# Teaching an Antibody Fv to Hold a Nitrosomonadales Transporter

The target is a transporter from Nitrosomonadales, shown here as a sequence that may be only one domain of it.

Target: MGDIKKTASLPSLEGITLEVIVTRLSESMGWEAMAAVVPVRCFTHDPSIKSSLKFLRRTPWARKKVEQLYLQQAQGSVESDFSYRDRH

Starting binder, an antibody Fv with residues numbered in order along each chain: VH: EVQLLESGGGLVQPGGSLRLSCAASGFSSDWYASSWVRQAPGKGLEWVSTILGKSGKTYDAESVKGRFTISRDNSKNTLYLQMNSLRAEDTAVYYCAKYSPWIDEDSRPHPEEPWGQGTLVTVSS VL: QSALTQPRSVSGSPGQSVTISCTGTRSDFGYIIFLSWYQQHPGKAPKVIIYDASIRPSGVPDRFSGSKSGNTASLTISGLQAEDEADYYCSAWDLFGLLFGGGTKVTVL

Co-folded model of the target and the binder:
Amino acid sequence: MGDIKKTASLPSLEGITLEVIVTRLSESMGWEAMAAVVPVRCFTHDPSIKSSLKFLRRTPWARKKVEQLYLQQAQGSVESDFSYRDRH
Amino acid sequence: EVQLLESGGGLVQPGGSLRLSCAASGFSSDWYASSWVRQAPGKGLEWVSTILGKSGKTYDAESVKGRFTISRDNSKNTLYLQMNSLRAEDTAVYYCAKYSPWIDEDSRPHPEEPWGQGTLVTVSS
Amino acid sequence: QSALTQPRSVSGSPGQSVTISCTGTRSDFGYIIFLSWYQQHPGKAPKVIIYDASIRPSGVPDRFSGSKSGNTASLTISGLQAEDEADYYCSAWDLFGLLFGGGTKVTVL
């Protein structure tokens, strides 16, 4: 039986739904900061998880941007733990 | 047409203070973010500080954190930068820039990023 | 904290193409969401000529094009003209603020 321990990997979207992504981003950075980086109307006009999912599921370019933002946030946390210095 | 006008620059001694203003005209006040960016003589662009349009959350460059404070007065459509404990390395032309993304007919963002002409801050004995 | 690295200068003759690179050294550069290119003529404020790595704002000539692959973004000016002589900066929003490259002077020979 080989090694049963799982090793940490680079951040990925495996097993992560779009709802989880939007929920985590909105909680960690807030709708306005999300809109400054991914400037879509659903982040600026009465933003909600429901309205964001409705738009993002129909809009592949926006969904990709949101997914990239999520991965960037997760990658930044990994680098902060190893080599990246805290900017605050 | 959108116009941004910086003011408040001038000559100041090290350790001194200045307050820069950026007045916006000729456009909607629906900006997602507003920033100060500086350029030392003969050097490149350096980000200084950003304020988000709705929440007022701020982000500062490490080189100015604790010394500079970005703020705004939405009723006057004016952005401010309070600069304290000035140092010689703060000498630069200071630009304000505003970011207002909008979505074109293809639902892609098309940001408007107007910049002012800048105001010179000189920190010298 | 990683910087955006650009060559100090590039040059070309009228009608030729020049390419400016913008390379990030941080591992998250491949996930940069919003990368822009600014053009700055002497004594003037910068203006955006490419946003989202490859999209030209209205009014920017189609001889300007941008791309991004891996940790490098590129700005290409084809059919180089005298008025293209300027400084060019790449810029990216990250979770910790706004990054600028060091700038590239384009000289038209």

Nobody has made or tested any binder described here; the structures and the effects on binding are all computed predictions.

## The tip of CDR-L3

Q: Where does the VL W93K design stand relative to the starting binder in terms of binding the target?

A: Ahead of it, by a plain margin in the prediction, so Lys93 is carried forward. Trp93 sits in CDR-L3 and lies against target Val37. Lys93 only grazes target Ala36 and Val37, and the whole binder settles into a shifted position. The direct contacts get lighter, not heavier, so they don't explain the gain. The shift may matter more than anything Lys93 does here.

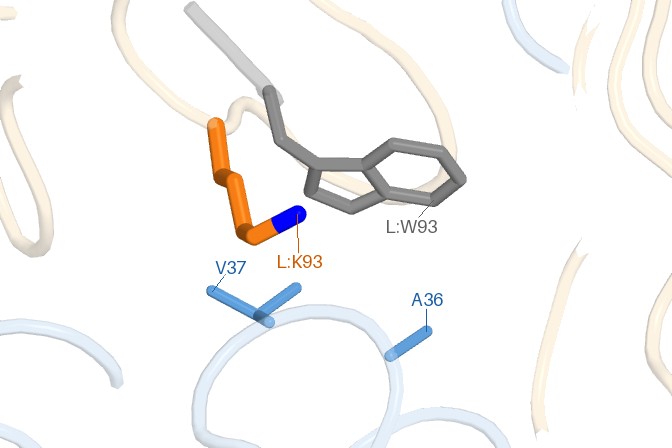
VL W93K beside target Ala36 and Val37, with the old side chain in gray, the new one in orange and the target's residues in blue. Throughout, dashed lines are the polar contacts of just the one model drawn; the text follows the consensus of the predictions, so the two can differ.

Q: How would VL G97A and L98R, made together, change the interaction with the target?

A: They likely wouldn't change it; the prediction is about level, and the best design so far stays as it was. Both positions are in CDR-L3, and neither has a steady target contact before or after. The binder still shifts. VH Tyr32 now rests on target Thr44 and VL Phe96 on target Ala36, while VL Ile33 comes away from target Val37. These small trades may roughly cancel.

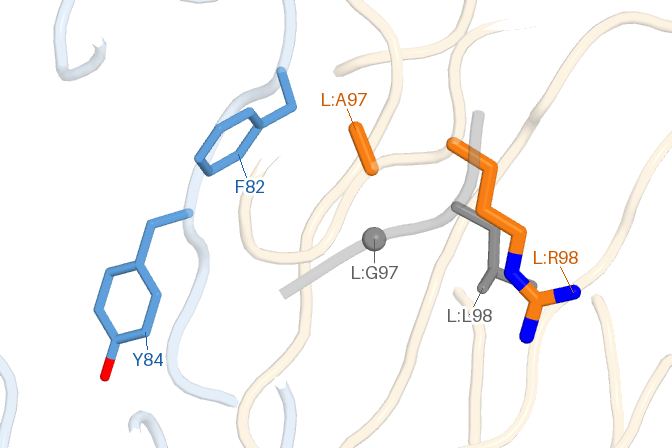
VL G97A and L98R, drawn with target Phe82 and Tyr84.

Q: Quick sanity check on VL K93Y: gain, loss, or wash?

A: A predicted loss, of plain size, so Lys93 stays. In the best design so far, Lys93 lightly touches target Ala36 and Val37. With Tyr93 the model can't settle on a reliable placement, so there are no new contacts to read. Since Trp93 also ranks behind Lys93, a bulky aromatic ring seems to suit this spot less well than a slim, charged chain.

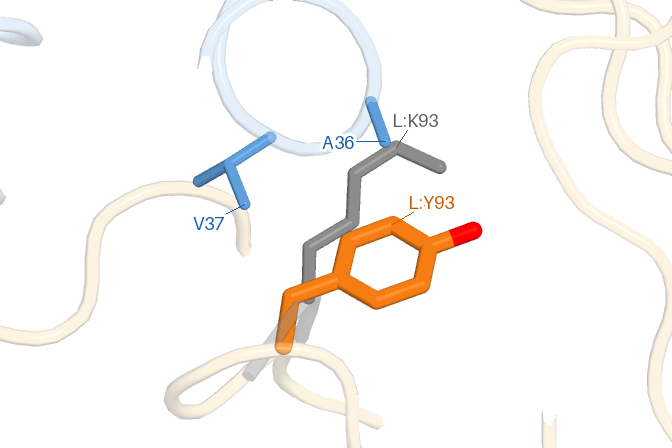
VL K93Y beside target Ala36 and Val37.

## CDR-H3, CDR-L1 and CDR-L2

Q: Where does the VH I103F design stand relative to the best design so far?

A: Level with it, as predicted, and the swap isn't kept. Ile103, in CDR-H3, has no steady contact with the target. Phe103 finds some, lying against target Pro39 and Val40. But the binder shifts, and VH Tyr32 loses its hold on target Ala36 and Pro39. The new greasy contact is probably offset by the one given up.

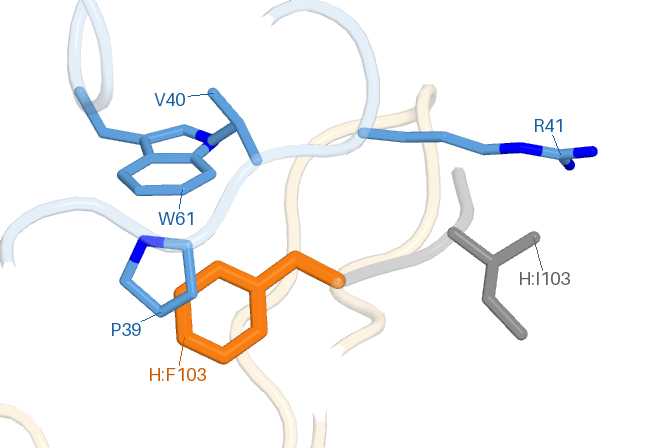
VH I103F, drawn with target Pro39, Val40, Arg41 and Trp61.

Q: How would VH W102L change the interaction with the target?

A: It likely wouldn't; the predicted binding is about the same, and Trp102 stays. This CDR-H3 Trp rests on target Pro39 and shares a backbone-to-backbone H-bond with it. Leu102 merely brushes target His45. As the binder shifts, VL Leu95 gains contact with target Tyr84, but VH Tyr32 leaves target Ala36 and the backbone of VH Ser107 loses its H-bond to target Trp61. More is lost than gained on paper, so the contacts don't really explain the level result.

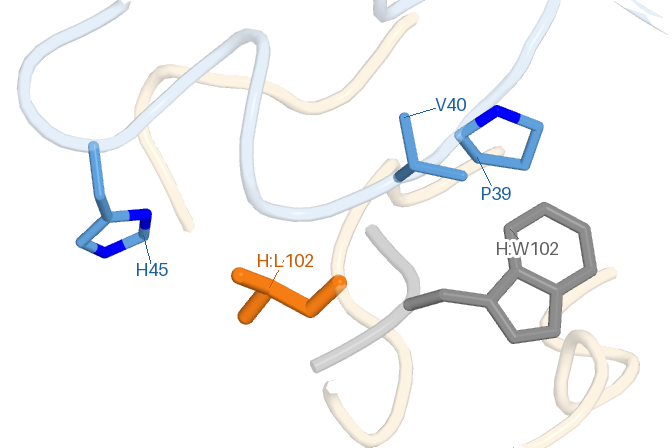
VH W102L, drawn with target Pro39, Val40 and His45.

Q: Quick sanity check on VL F29P plus F34D: gain, loss, or wash?

A: A large predicted loss, and neither swap is kept. Both residues are in CDR-L1. Phe29 has no steady target contact, whereas Phe34 presses against target Val38, Pro39 and Lys65. With both swaps in place, the model finds no placement it can trust. A short, charged Asp is a poor stand-in for a greasy ring beside Val38 and Pro39, which may be part of the trouble. The two swaps came together, though, so the blame can't be divided.

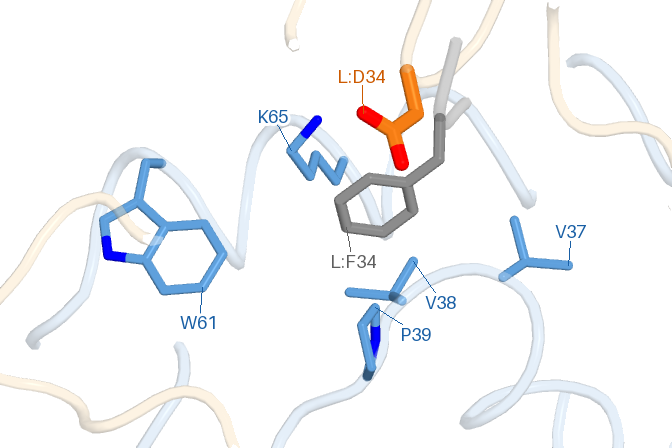
VL F34D, drawn with target Val37, Val38, Pro39, Trp61 and Lys65.

Q: Where does the design with VH W102F and VL D52S stand relative to the best design so far?

A: Far behind it, by prediction, so both residues stay as they were. Trp102 has its contacts with target Pro39, and VL Asp52, in CDR-L2, forms a salt bridge with target Lys65. After the swaps, the binder's placement is no longer reliable. Ser carries no charge to pair with Lys65. Because W102L alone comes out level, suspicion leans towards D52S, but no design tests it by itself.

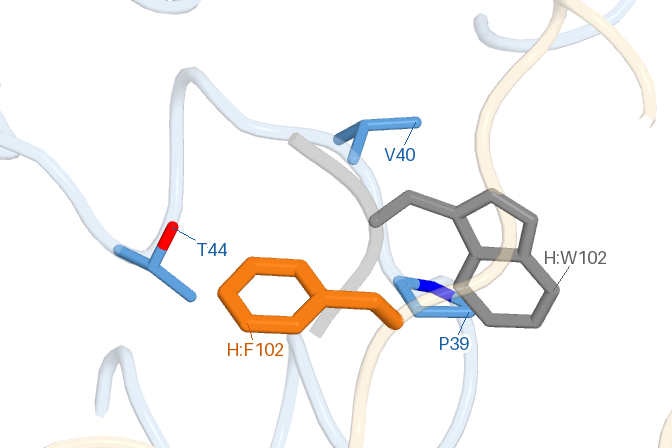
VH W102F, drawn with target Pro39, Val40 and Thr44.

## CDR-L3 and CDR-H2

Q: How would VL L95Y change the interaction with the target?

A: It likely wouldn't change it, according to the prediction, and Leu95 stays. In CDR-L3, Leu95 rests on target Phe82, while Tyr95 rests on target Tyr84 instead. The binder shifts, and VH Tyr32 loses contact with target Ala36 and Pro39. Swapping one aromatic neighbor for another looks like an even trade, though it leaves the loss at VH Tyr32 without an obvious counterweight.

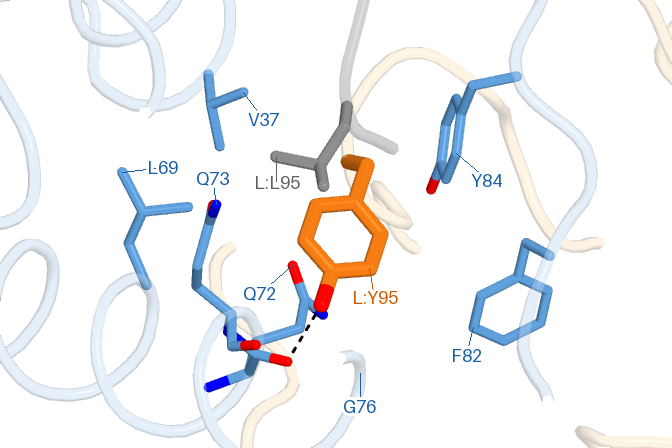
VL L95Y, drawn with target Val37, Leu69, Gln72, Gln73, Gly76, Phe82 and Tyr84.

Q: Quick sanity check on VL D94Y plus F96I: gain, loss, or wash?

A: A large predicted gain, and both swaps are carried forward. Asp94 only skims target Val37, Phe82 and Tyr84; Tyr94 lies against target Gln72. Phe96 has no steady contact in the best design so far, while Ile96 rests on target Ala33.

The binder shifts, and other residues benefit. VH Leu52 reaches target Ala33, the backbone of VL Tyr31 H-bonds to target Gln72, and the side chain of VL Lys93 H-bonds to the backbone of target Ala36. In exchange, VH Tyr32 leaves target Ala36, and the backbones of VH Ser107 and VL Ile33 lose H-bonds to target Trp61 and Lys65. The likely reason is this wider set of contacts, but the two swaps can't be credited separately.

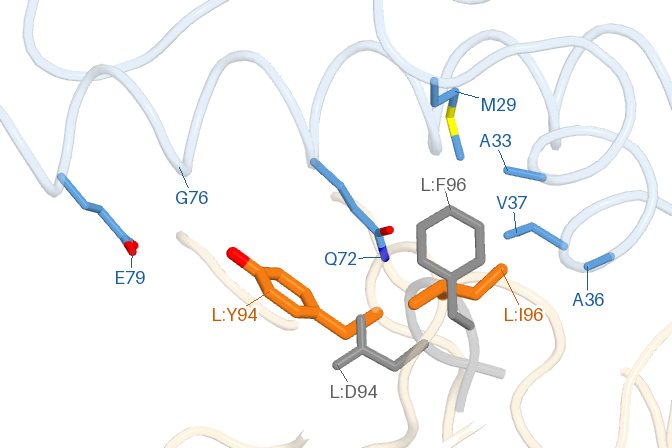
VL D94Y and F96I, drawn with target Met29, Ala33, Ala36, Val37, Gln72, Gly76 and Glu79.

Q: Where does the VH L52N design stand relative to the best design so far?

A: Far behind it in the prediction, so Leu52 stays. Leu52, in CDR-H2, lies against target Glu32 and Ala33. With Asn52, the model no longer gives a dependable placement. This is a single swap, so the predicted loss belongs to it alone. Asn is polar, and it probably makes a weaker partner for the greasy surface of Ala33.

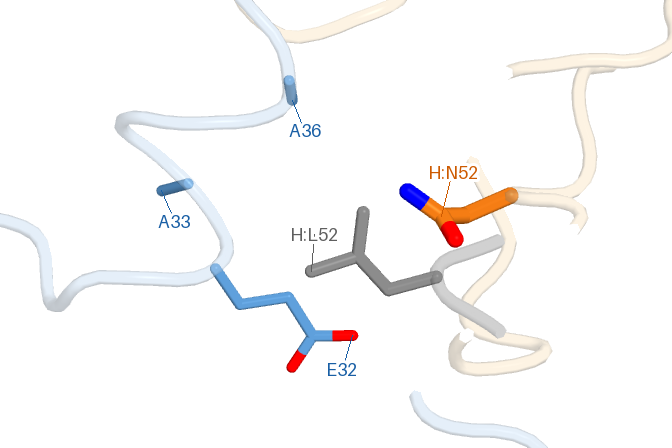
VH L52N, drawn with target Glu32, Ala33 and Ala36.

## The heavy-chain loops and CDR-L1

Q: How would VH S107R and VL Y31L, made together, change the interaction with the target?

A: They likely wouldn't change it; the design is predicted to be about level and isn't kept. In CDR-H3, Ser107 and Arg107 alike just graze target Trp61. In CDR-L1, Tyr31 lies against target Pro11, Leu71, Gln72 and Gln75, its side chain H-bonds to the backbone of Pro11, and its own backbone H-bonds to Gln72. Leu31 gives up Pro11 and Gln75 but keeps the rest. A greasy side chain beside Leu71 may be enough to hold the balance.

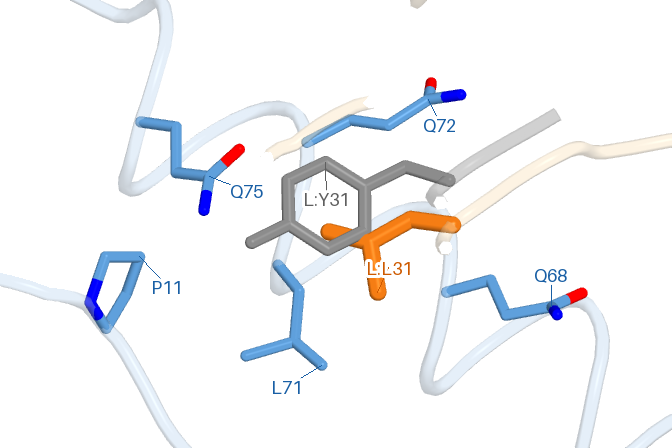
VL Y31L, drawn with target Pro11, Gln68, Leu71, Gln72 and Gln75.

Q: Quick sanity check on VH R108Y: gain, loss, or wash?

A: A wash, as predicted, so Arg108 stays. This CDR-H3 Arg has no steady target contact in the best design so far. Tyr108 does better on paper, resting its ring on target Trp61, and VH Trp102 picks up target His45. Neither addition lifts the prediction, and the contacts don't say why.

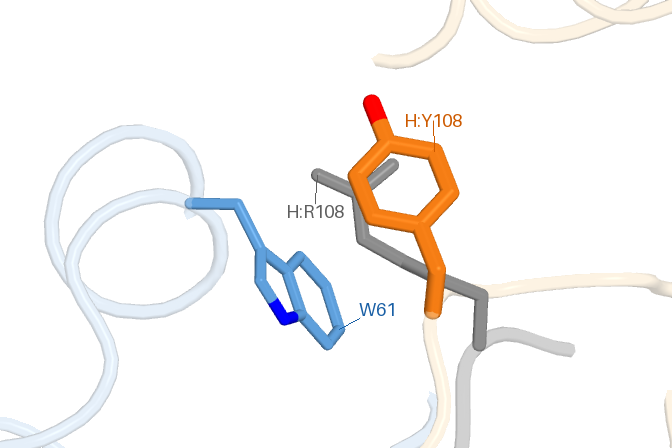
VH R108Y beside target Trp61.

Q: Where does the design with VH Y32R and E105K stand relative to the best design so far?

A: Level with it, by prediction, and neither swap is kept. Tyr32, in CDR-H1, lies against target Ala35 and Thr44, while Arg32 only brushes target Glu32. Glu105, in CDR-H3, rests on target Phe55, which Lys105 merely grazes. VH Trp102 gains contact with target Thr44. Arg32 does come near an opposite charge, which may help make up for the lost packing.

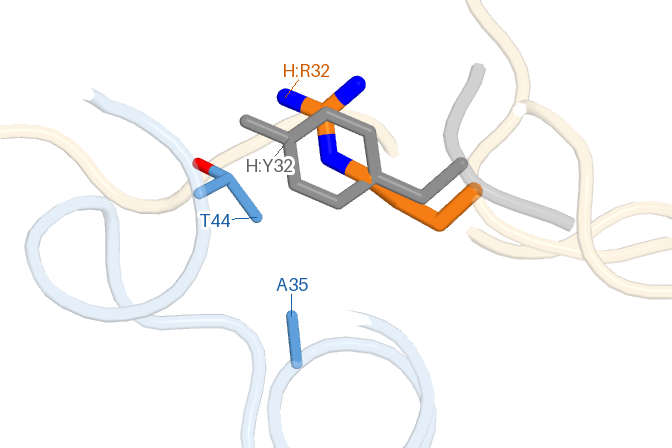
VH Y32R beside target Ala35 and Thr44.

## CDR-L1 and the loops around it

Q: How would VL I33L plus I96V change the interaction with the target?

A: They would strengthen it, by a plain margin in the prediction, and both are carried forward. Leu33 keeps every partner Ile33 has in CDR-L1: target Val37, Lys65, Gln68, Leu69 and Gln72. In CDR-L3, Val96 trades a firm contact with target Ala33 for light touches on Met29, Ala33 and Val37. Elsewhere, VL Arg26 forms a salt bridge with target Glu79, and VL Phe34 reaches target Val38. That new pairing of opposite charges may contribute, but the swaps aren't tested apart.

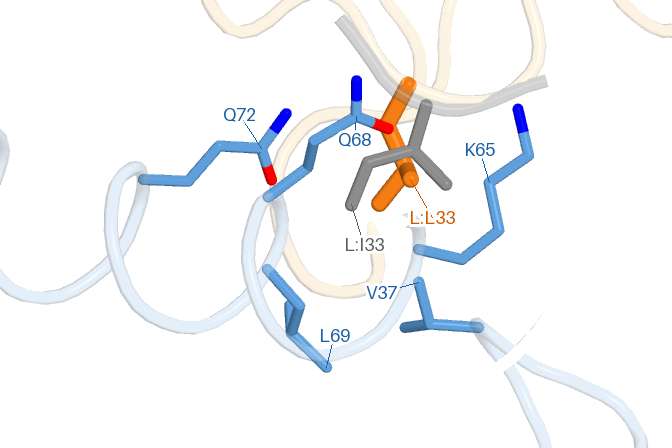
VL I33L, drawn with target Val37, Lys65, Gln68, Leu69 and Gln72.

Q: Quick sanity check on VL Y31L plus L33Y: gain, loss, or wash?

A: A large predicted loss, so both residues stay. Leu31 only grazes target Gln72, losing Tyr31's contact with target Leu71 and its backbone H-bond to Gln72. Tyr33 holds on to target Gln68 alone, out of the five residues Leu33 touches. VL Asp28 does move away from the like charge of target Glu79, but that relief isn't enough. Y31L comes out level in its earlier pairing, so the larger, more polar Tyr33 is the likelier culprit, though this isn't proven.

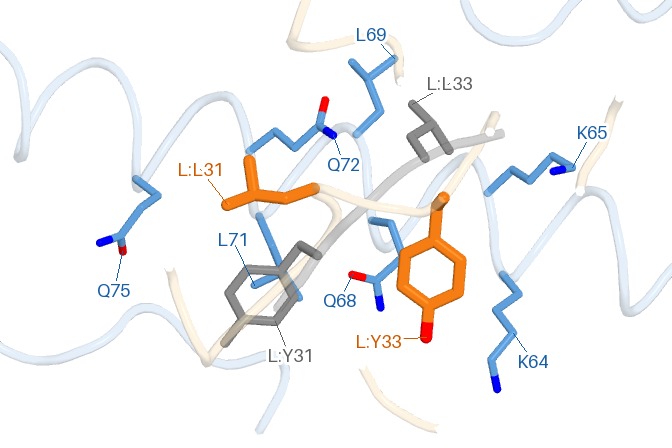
VL Y31L and L33Y, drawn with target Lys64, Lys65, Gln68, Leu69, Leu71, Gln72 and Gln75.

Q: Where does VH I103F stand now, tried again on the best design so far?

A: Level with it once more, in the prediction, and Ile103 stays. Ile103 lightly touches target Pro39 and Arg41, while Phe103 lies firmly against Pro39. VH Tyr32 gains target Ala35 and Ala36, and VL Ser27 gains target Leu10, but VL Leu33 loses target Val37. The lost Val37 contact may cancel some of the gains.

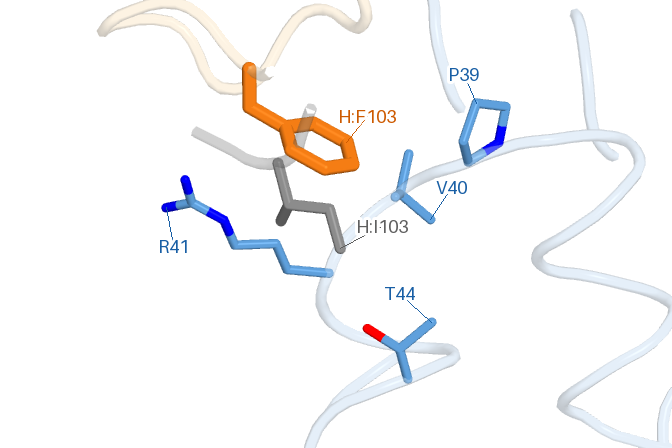
VH I103F, drawn with target Pro39, Val40, Arg41 and Thr44.

Q: How would VH D30S and VL K93L, made together, change the interaction with the target?

A: They would weaken it, by a large predicted margin, so neither is kept. Position 30, in CDR-H1, has no steady target contact with either residue. Lys93 H-bonds through its side chain to the backbone of target Ala36 and Val37. Leu93 can't do that, although it still rests on Val37 and its backbone still H-bonds to target Gln72. The binder also shifts, and VH Trp102 gains target Thr44. Losing the polar end of Lys93 is the likeliest reason, but D30S isn't ruled out.

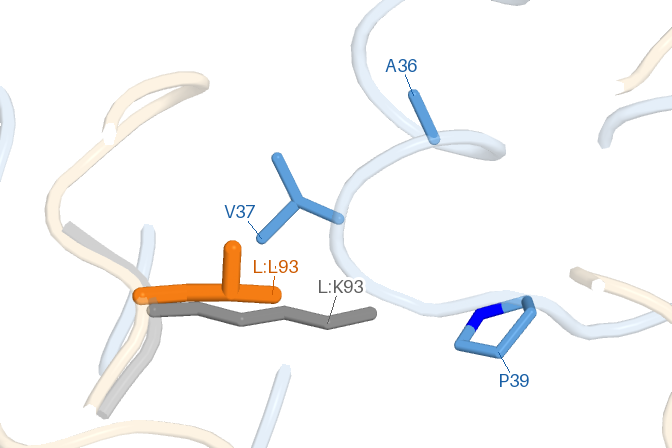
VL K93L, drawn with target Ala36, Val37 and Pro39.

Q: Quick sanity check on VL I32Y: gain, loss, or wash?

A: A plain predicted gain, and Tyr32 is carried forward. In CDR-L1, Ile32 grazes target Gln68, and Tyr32 grazes both Gln68 and Gln72. The clearer changes are next door: VL Ser27 now rests on target Leu10, and the backbone of VL Gly30 H-bonds to target Gln68. VL Leu33 gives up target Val37. The swap may help mostly by resettling its own loop.

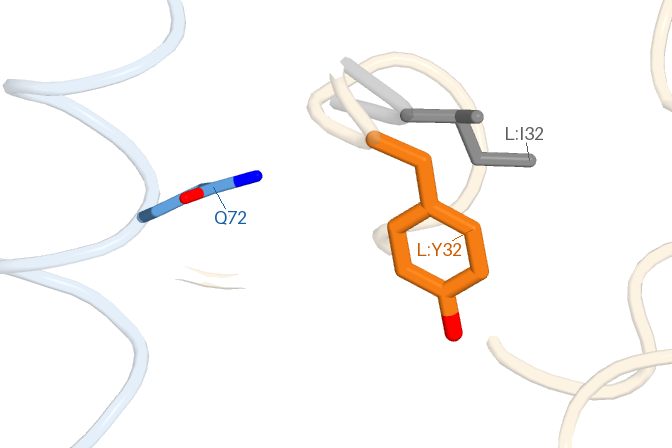
VL I32Y beside target Gln72.

## The best design overall

The last design is also the best overall, predicted to bind far better than the start. It differs only in VL: I32Y, I33L, W93K, D94Y and Phe96 changed to Val by way of Ile.

Final binder: VH: EVQLLESGGGLVQPGGSLRLSCAASGFSSDWYASSWVRQAPGKGLEWVSTILGKSGKTYDAESVKGRFTISRDNSKNTLYLQMNSLRAEDTAVYYCAKYSPWIDEDSRPHPEEPWGQGTLVTVSS VL: QSALTQPRSVSGSPGQSVTISCTGTRSDFGYYLFLSWYQQHPGKAPKVIIYDASIRPSGVPDRFSGSKSGNTASLTISGLQAEDEADYYCSAKYLVGLLFGGGTKVTVL

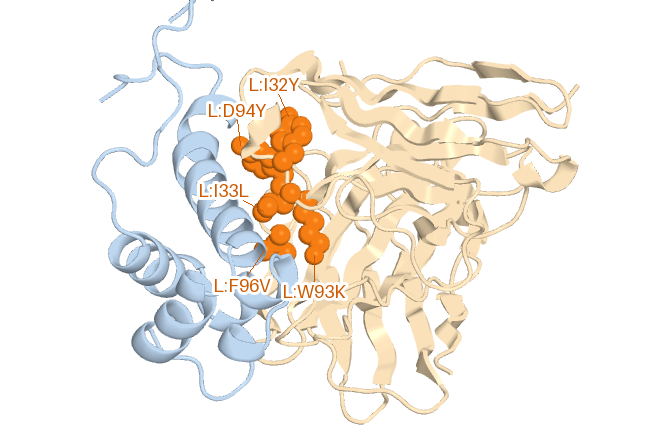
The whole final complex, with the target in pale blue, the binder in pale orange and the side chains that differ from the start as orange spheres.

## What this target wants from a binder

The predictions favor a greasy VH Leu52 against target Glu32 and Ala33; polar Asn there costs a lot. Beside it, the backbones of VH Gly53, Lys54 and Ser55 H-bond to Glu32, and Ser55 adds its side chain.

In CDR-L1, they favor a branched greasy residue at 33, Ile or Leu, facing target Lys65, Gln68, Leu69 and Gln72. Tyr33 looks poor, though it was only tried alongside Y31L. Keeping Phe34 against target Val38 and Pro39 also looks wise, as does keeping VL Asp52 paired with Lys65. Both warnings come from paired swaps.

In CDR-L3, Lys93 is the best choice tried: Trp and Tyr rank behind it, and so does Leu, in a paired swap. Tyr94 against Gln72 and a small greasy residue at 96 accompany predicted gains, but neither is tested alone.

VH positions 102, 103 and 108 look forgiving: W102L, I103F and R108Y each come out level. So effort there seems less rewarding than guarding the contacts around Glu32, Lys65 and Gln72. Above all, a new contact doesn't guarantee a better prediction, so judge a swap by what the rest of the interface gives up for it.